The target is a prophage protein from Lactococcus.

Target sequence: MGSKKKSKKTTVQTVKESSKSPVNSKKAAVKSVVKSNMSLHPKWRFQKRDCEHERWHLEVTDILLEKLTNFESMTWAQILVEAKKQNHHVKTYELIKEAQKRLTTLKLDDYDEICSLRLDGTHRLYGILDEDGVFSIIWNDFEHEIYPSKKSNT

Starting binder sequence: MKLEDLTDEELEEAIEYSQSVVDNDKSIMPRIFVMGDALGAKDYDDFESDEEYAEYVLEWLEEERERRRKEREEQ

Predicted structure:
């Protein structure tokens, strides 16, 4: 909770740390500490998923859950920095047009980038990674359709 | 980080993960991708399948283990 010194329901949770806008300090407070999600392990959220797309909606299988569990054993630094060839952010304007239209429909079109995770040779999981290390899944793309290799699209 | 920077324990763990995929546990593939990229393995695009890549990674790790064994014998 917040300032647990007093009681656990005190959620002073450093209301100040909700310093989204005034990142700043308080009087004797320290300046805001920039939190990096790079030392955090994945946490998954399903709230932003595209429930309606016929090919990219998330279907949960045992194999998918096991793959996600394997990601949880790694930090985001290991996943995105040390393995940047496999897992990385991609620019939303580089997605195929169908995907860009879906982002608008989902009210997610204000993101400049989304995160791509490789689950196998053609299987990608797309989502929004936030500063708390939570990956909010949008799409389950089994055929690598959403952000195709540049090679040849004609 | 490079392959040679792994401790012996980390190397054995990596071999066990890679062996599991070769033994048909595909749920570990995300870890194999991360390990390969992080340690400097050949690019996945050079391979025709997840299985081929995993076999390559396993052999690559086993060669490093053998290199370490030989180095200890020459001390």
């Amino acid at each position: 909770m917040g300032s647990k010194k007093k009681s656990k329901k005190t959620t002073v949770q450093t209301v100040k740390e909700s310093s989204k806008s005034p990142v700043n300090s308080k009087k004797a407070a320290v300046k805001s500490v920039v939190k990096s999600n790079m030392s955090l392990h994945p946490k998954w959220r399903f709230q932003k998923r595209d429930c309606e797309h016929e090919r990219w909606h998330l279907e949960v299988t045992d194999i998918l859950l096991e793959k996600l569990t394997n990601f949880e054993s790694m930090t985001w630094a290991q996943i995105l920095v040390e393995a940047k060839k496999q897992n990385h952010h991609v620019k939303t304007y580089e997605l195929i047009k169908e995907a860009q239209k879906r982002l608008t429909t989902l009210k997610l079109d204000d993101y400049d980038e989304i995160c791509s995770l490789r689950l196998d040779g053609t299987h990608r999981l797309y989502g929004i990674l936030d500063e708390d290390g939570v990956f909010s899944i949008i799409w389950n793309d089994f055929e690598h359709e959403i952000y195709p290799s540049k090679k040849s699209n004609t | 980080m490079k392959l040679e920077d792994l401790t012996d324990e980390e190397l054995e763990e990596a071999i066990e993960y890679s062996q599991s995929v070769v033994d048909n546990d595909k749920s570990i593939m995300p870890r194999i991708f991360v390990m390969g990229d992080a340690l400097g393995a050949k690019d996945y695009d050079d391979f025709e399948s997840d299985e081929e890549y995993a076999e390559y990674v396993l052999e690559w790790l086993e060669e490093e283990r053998e290199r370490r064994r030989k180095e200890r014998e020459e001390q």

All structures and binding effects described here are model predictions, and experiments might show something different.

## Mutant 1

The binder receives two substitutions in helix 2, F to P at position 33 and A to T at position 38. F33 rests against target Q86, R118 and D120, while A38 touches target E82 and shares a backbone hydrogen bond with it. The pair is predicted to diminish binding greatly, leaving no reliable pose. Proline may distort the helix, although its effect is not isolated.

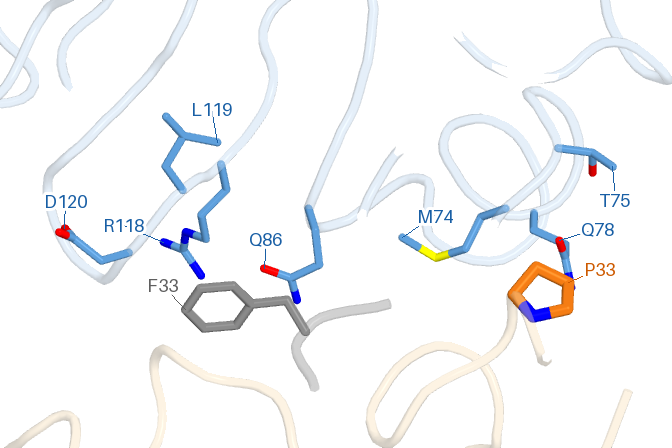
F to P at position 33, overlaid on the parent pose, with the old side chain gray, the new one orange and target residues, including Q86, R118 and D120, blue. Here and below, any dashes link polar atoms that lie close in one sampled model; the discussion ignores those that don't recur across predictions.

## Mutant 2

P to Q at position 30 replaces a helix 2 residue nestled against target K67, F71 and L119. By the score, the mutant is far inferior. Its placement is uncertain, perhaps because a flexible, polar side chain suits this largely nonpolar patch poorly.

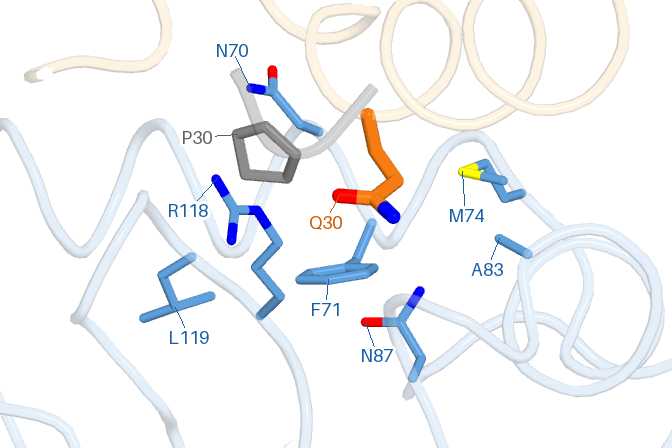
P to Q at position 30, near target N70, F71 and L119.

## Mutant 3

The binder's loop residue Y44 lies against target R118 and G121. Substituting Y to K at position 44 is predicted to diminish binding sharply. No dependable pose emerges, plausibly because a positive charge replaces an aromatic ring beside the arginine.

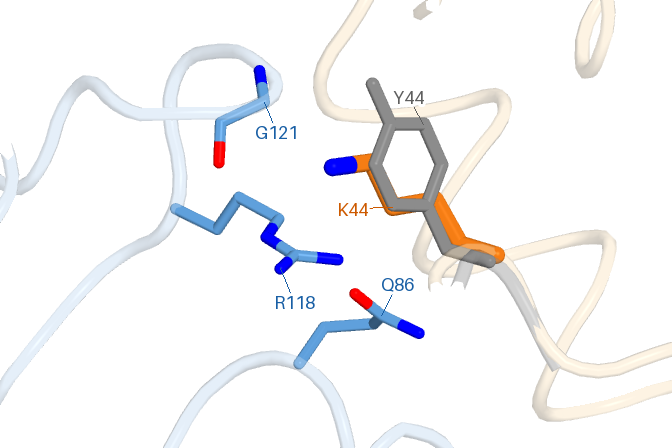
Y to K at position 44, overlaid on the parent pose near target Q86, R118 and G121.

## Mutant 4

P to I at position 30 accompanies D to L at position 37. P30 contacts target K67, F71 and L119; D37, also in helix 2, touches target A83, K85 and Q86 and hydrogen-bonds to the backbone of K84 through Q86. The result is far inferior by the score, with no trustworthy pose. Leucine cannot form those bonds, but either substitution could be responsible.

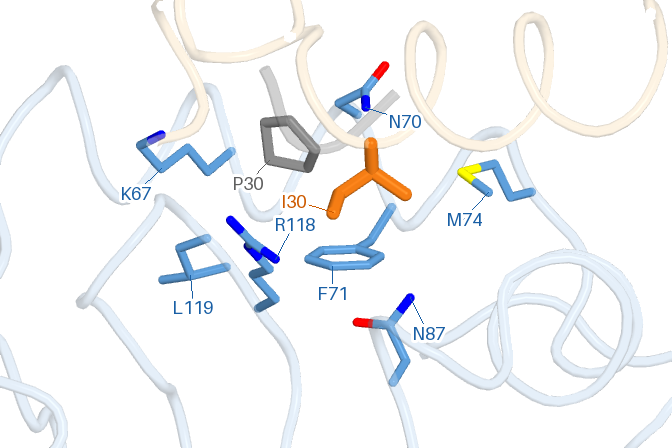
P to I at position 30, near target K67, F71 and L119.

## Mutant 5

R to A at position 31, in helix 2, is combined with D to K at position 37. The old residues hydrogen-bond to target S73 and the K84 to Q86 backbone, respectively. Predicted binding diminishes steeply, and the pose becomes unreliable. Repulsion from target K84 and K85 may contribute.

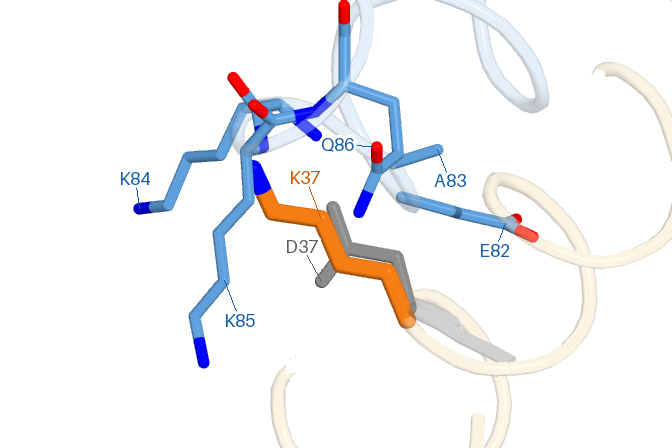
D to K at position 37, overlaid on the parent pose near target K84, K85 and Q86.

## Mutant 6

D to N at position 37 turns the carboxylate bonded to the target's K84 to Q86 backbone into an amide. This proves far inferior by the score. The binder cannot be placed with confidence, suggesting that similar shape does not compensate for a weaker hydrogen-bond acceptor.

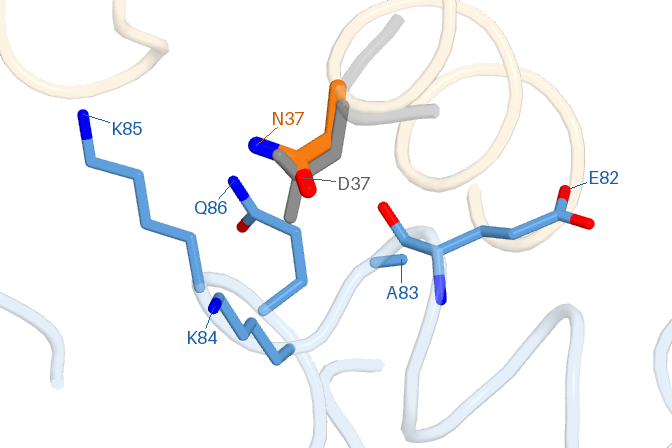
D to N at position 37, beside target E82 through Q86.

## Mutant 7

D to E at position 37 lengthens the side chain facing that same backbone. The substitution is predicted to boost binding, and the mutant becomes the parent sequence. E37 keeps the backbone bonds and adds a hydrogen bond to target Q86. Binder D43 gains a salt bridge with target K85, while binder A38 loses its packing against target E82. The extra reach probably positions the carboxylate more comfortably.

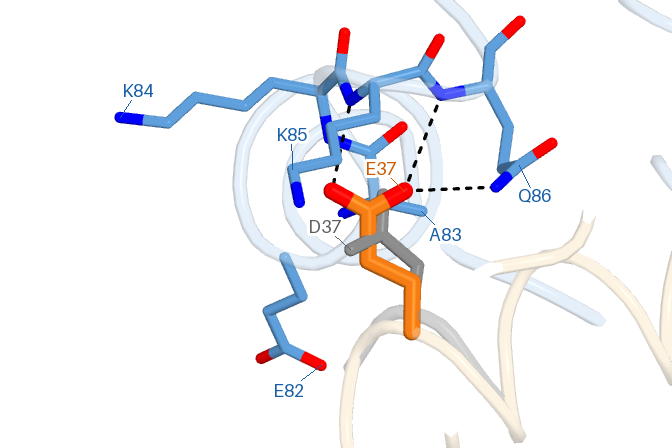
D to E at position 37, beside target E82 through Q86.

## Mutant 8

K to E at position 26 reverses the charge of a loop residue that only grazes target I63 and K67. Against the new parent sequence, it is far inferior by the score and lacks a reliable pose. Such faint contacts do not explain the loss.

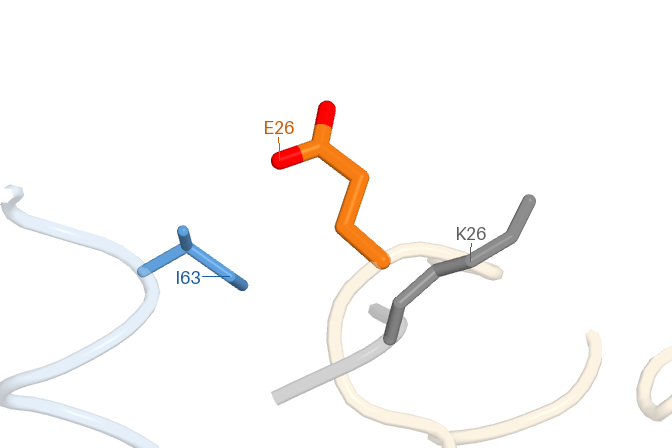
K to E at position 26, overlaid on the parent pose near target I63.

## Mutant 9

E to D at position 37 comes with E to K at position 62. E37 bonds to target K84 through Q86, whereas E62, in helix 3, has no lasting target contact. Together they are predicted to diminish binding greatly. D37 bonds to the backbone of only target K84 and K85, and binder D45 stops packing against target K151. Shorter reach may matter, though position 62 could contribute.

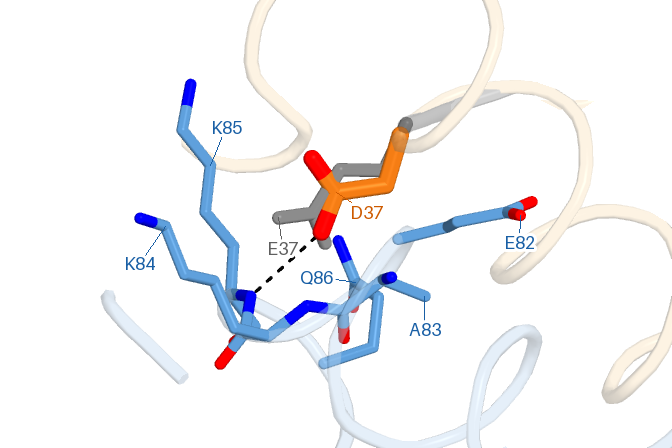
E to D at position 37, beside target E82 through Q86.

## Mutant 10

E to A at position 37 truncates the side chain that touches target A83 and K85 and bonds to K84 through Q86. The mutant is inferior by the score. Alanine retains only the A83 contact, so the hydrogen bonds appear valuable. A pose survives, perhaps because a methyl group, unlike asparagine, leaves no polar atoms to satisfy.

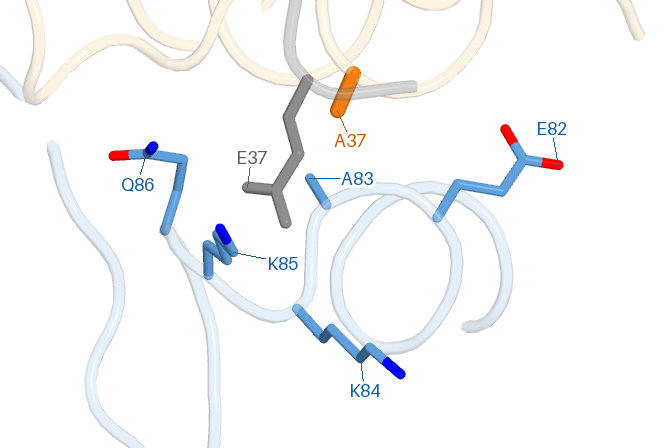
E to A at position 37, beside target E82 through Q86.

## Mutant 11

E to Y at position 37 is paired with D to Y at position 45. E37 engages target K84 through Q86, and loop residue D45 touches target K151 and hydrogen-bonds to the S152 backbone. Modelled binding diminishes severely, with no convincing pose. Added bulk or lost negative charge near target lysines could be the cause.

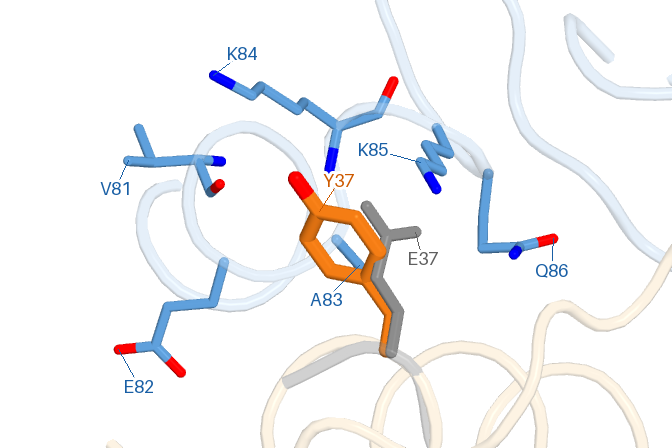
E to Y at position 37, overlaid on the parent pose near target V81 through Q86.

## Mutant 12

The same acids, facing target K84 through Q86 and K151 and S152, now undergo E to L at position 37 and D to N at position 45. By the score, this pair is far inferior. The pose is uncertain even with smaller replacements, which suggests that aromatic bulk is not the only difficulty.

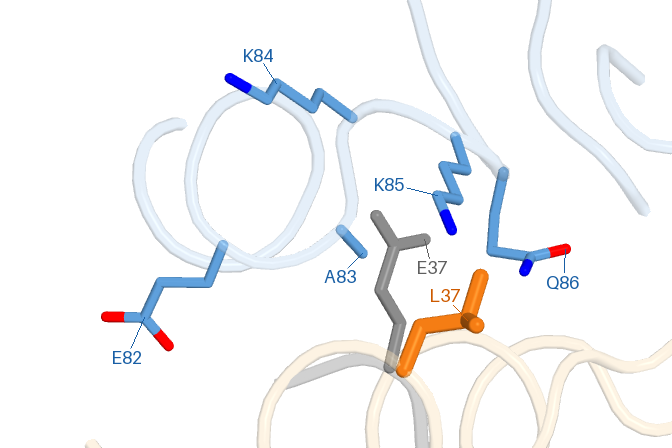
E to L at position 37, overlaid on the parent pose near target E82 through Q86.

## Mutant 13

R to N at position 31 replaces the hydrogen-bond partner of target S73. It is predicted to diminish binding by a wide margin. No reliable placement is found; asparagine may lack the necessary reach or charge.

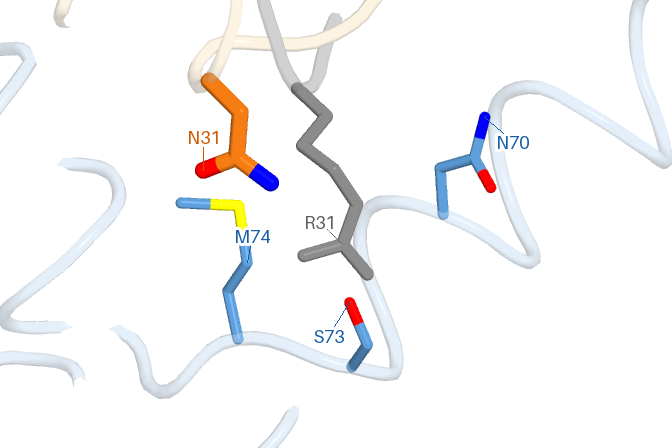
R to N at position 31, near target N70, S73 and M74.

## Mutant 14

R to Q at position 31 puts a longer amide where arginine meets target S73. The outcome is far inferior by the score, and the pose remains doubtful. Both amides falling short suggests a role for arginine's full length or charged tip.

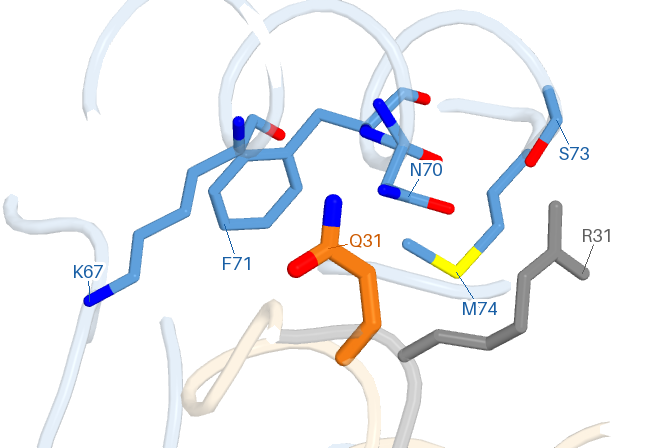
R to Q at position 31, overlaid on the parent pose near target N70, S73 and M74.

## Mutant 15

S to G at position 27 joins F to L at position 33. Loop residue S27 touches target E66 and makes a backbone hydrogen bond to N70, while F33 contacts target Q86, R118 and D120. The combination is predicted to boost binding and becomes the parent sequence.

G27 has no persistent contact, and L33 keeps only target R118. Elsewhere, binder Y17 gains a hydrogen bond to target N70, and binder K26 gains packing and a salt bridge with target E66. Binder P30 and D45 lose their packing against target L119 and K151, respectively, and binder R31 loses its bond to target S73. A more flexible loop or a smaller helix residue may let the interface resettle, but neither is tested alone.

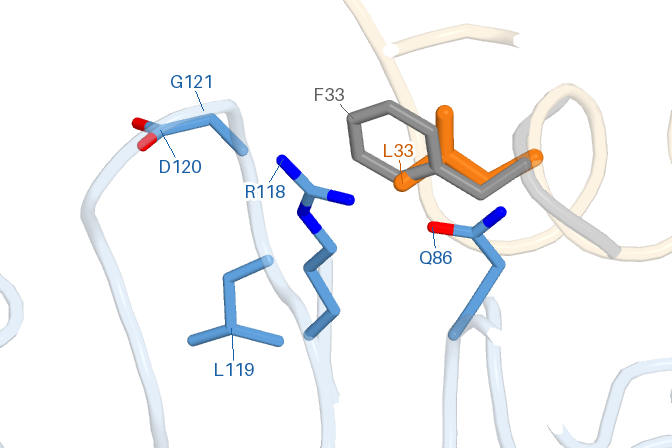
F to L at position 33, near target Q86, R118 and D120.

## Mutant 16

V to A at position 22, in helix 1, and E to A at position 74, in helix 3, affect residues without sustained target contact. The mutant is far inferior by the score. Neither alanine engages the target, yet the pose shifts: binder I28 moves from target D120 to N70, and binder M29 leaves target E66 and K67. Possibly V22 supports the nearby loop, although the contacts do not establish this.

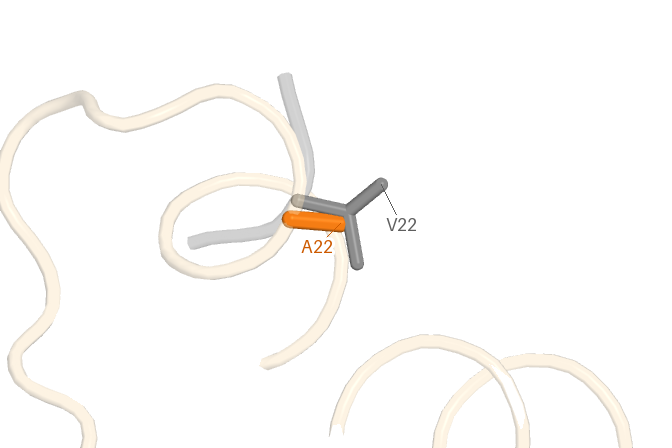
V to A at position 22, with the old binder overlaid on the new pose and no target residue close enough to draw.

## Mutant 17

K to E at position 26 is combined with E to K at position 62. K26 now forms a salt bridge with target E66, while E62 has no stable target partner. Binding is predicted to diminish. K62 also makes no lasting contact, and E26 sits near the like-charged target E66, making repulsion a likely contributor.

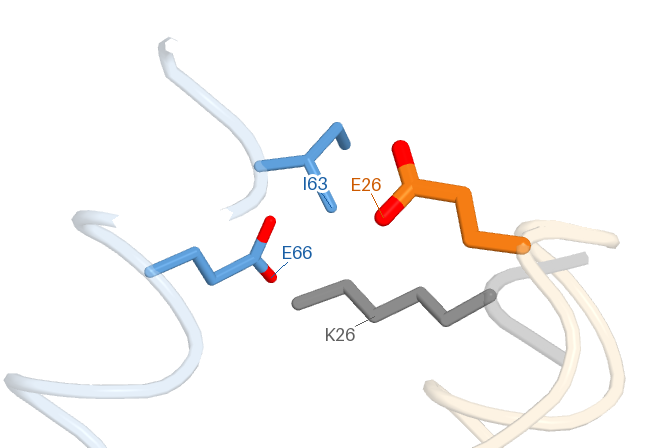
K to E at position 26, near target I63 and E66.

## The resulting design

The best design is mutant 15, which carries S to G at position 27, F to L at position 33 and D to E at position 37. It is far superior to the start by the score, and its interface is predicted with confidence.

Final binder sequence: MKLEDLTDEELEEAIEYSQSVVDNDKGIMPRILVMGEALGAKDYDDFESDEEYAEYVLEWLEEERERRRKEREEQ

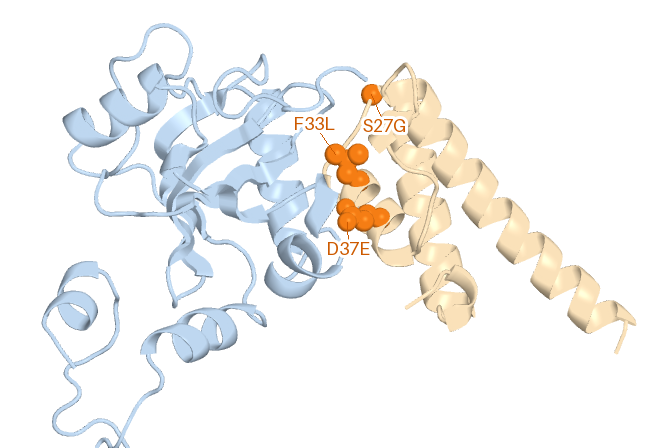
The final complex, with the target pale blue, the binder pale orange and side chains that differ from the start as orange spheres.

The predictions favor a binder with glutamate at position 37, long enough to accept hydrogen bonds along target K84 through Q86. They also favor a compact proline at 30 against target K67, N70 and F71, arginine at 31 beside target N70 and M74, and tyrosine at 44 against target R118 and G121. Glycine at 27 and leucine at 33 are favored as a pair. Binder V34 adds packing against target M74, Q78 and A83, although it is never varied.

Around this center, the modelled interface relies on complementary charge: binder K26 pairs with target E66, binder D43 with target K85, and binder D45 with target K85 and R118. The predictions disfavor an acid at 26, glutamine at 30, amides at 31, loss of the carboxylate at 37 and lysine at 44. They also counsel caution in trimming residues outside the interface, since this can shift the pose.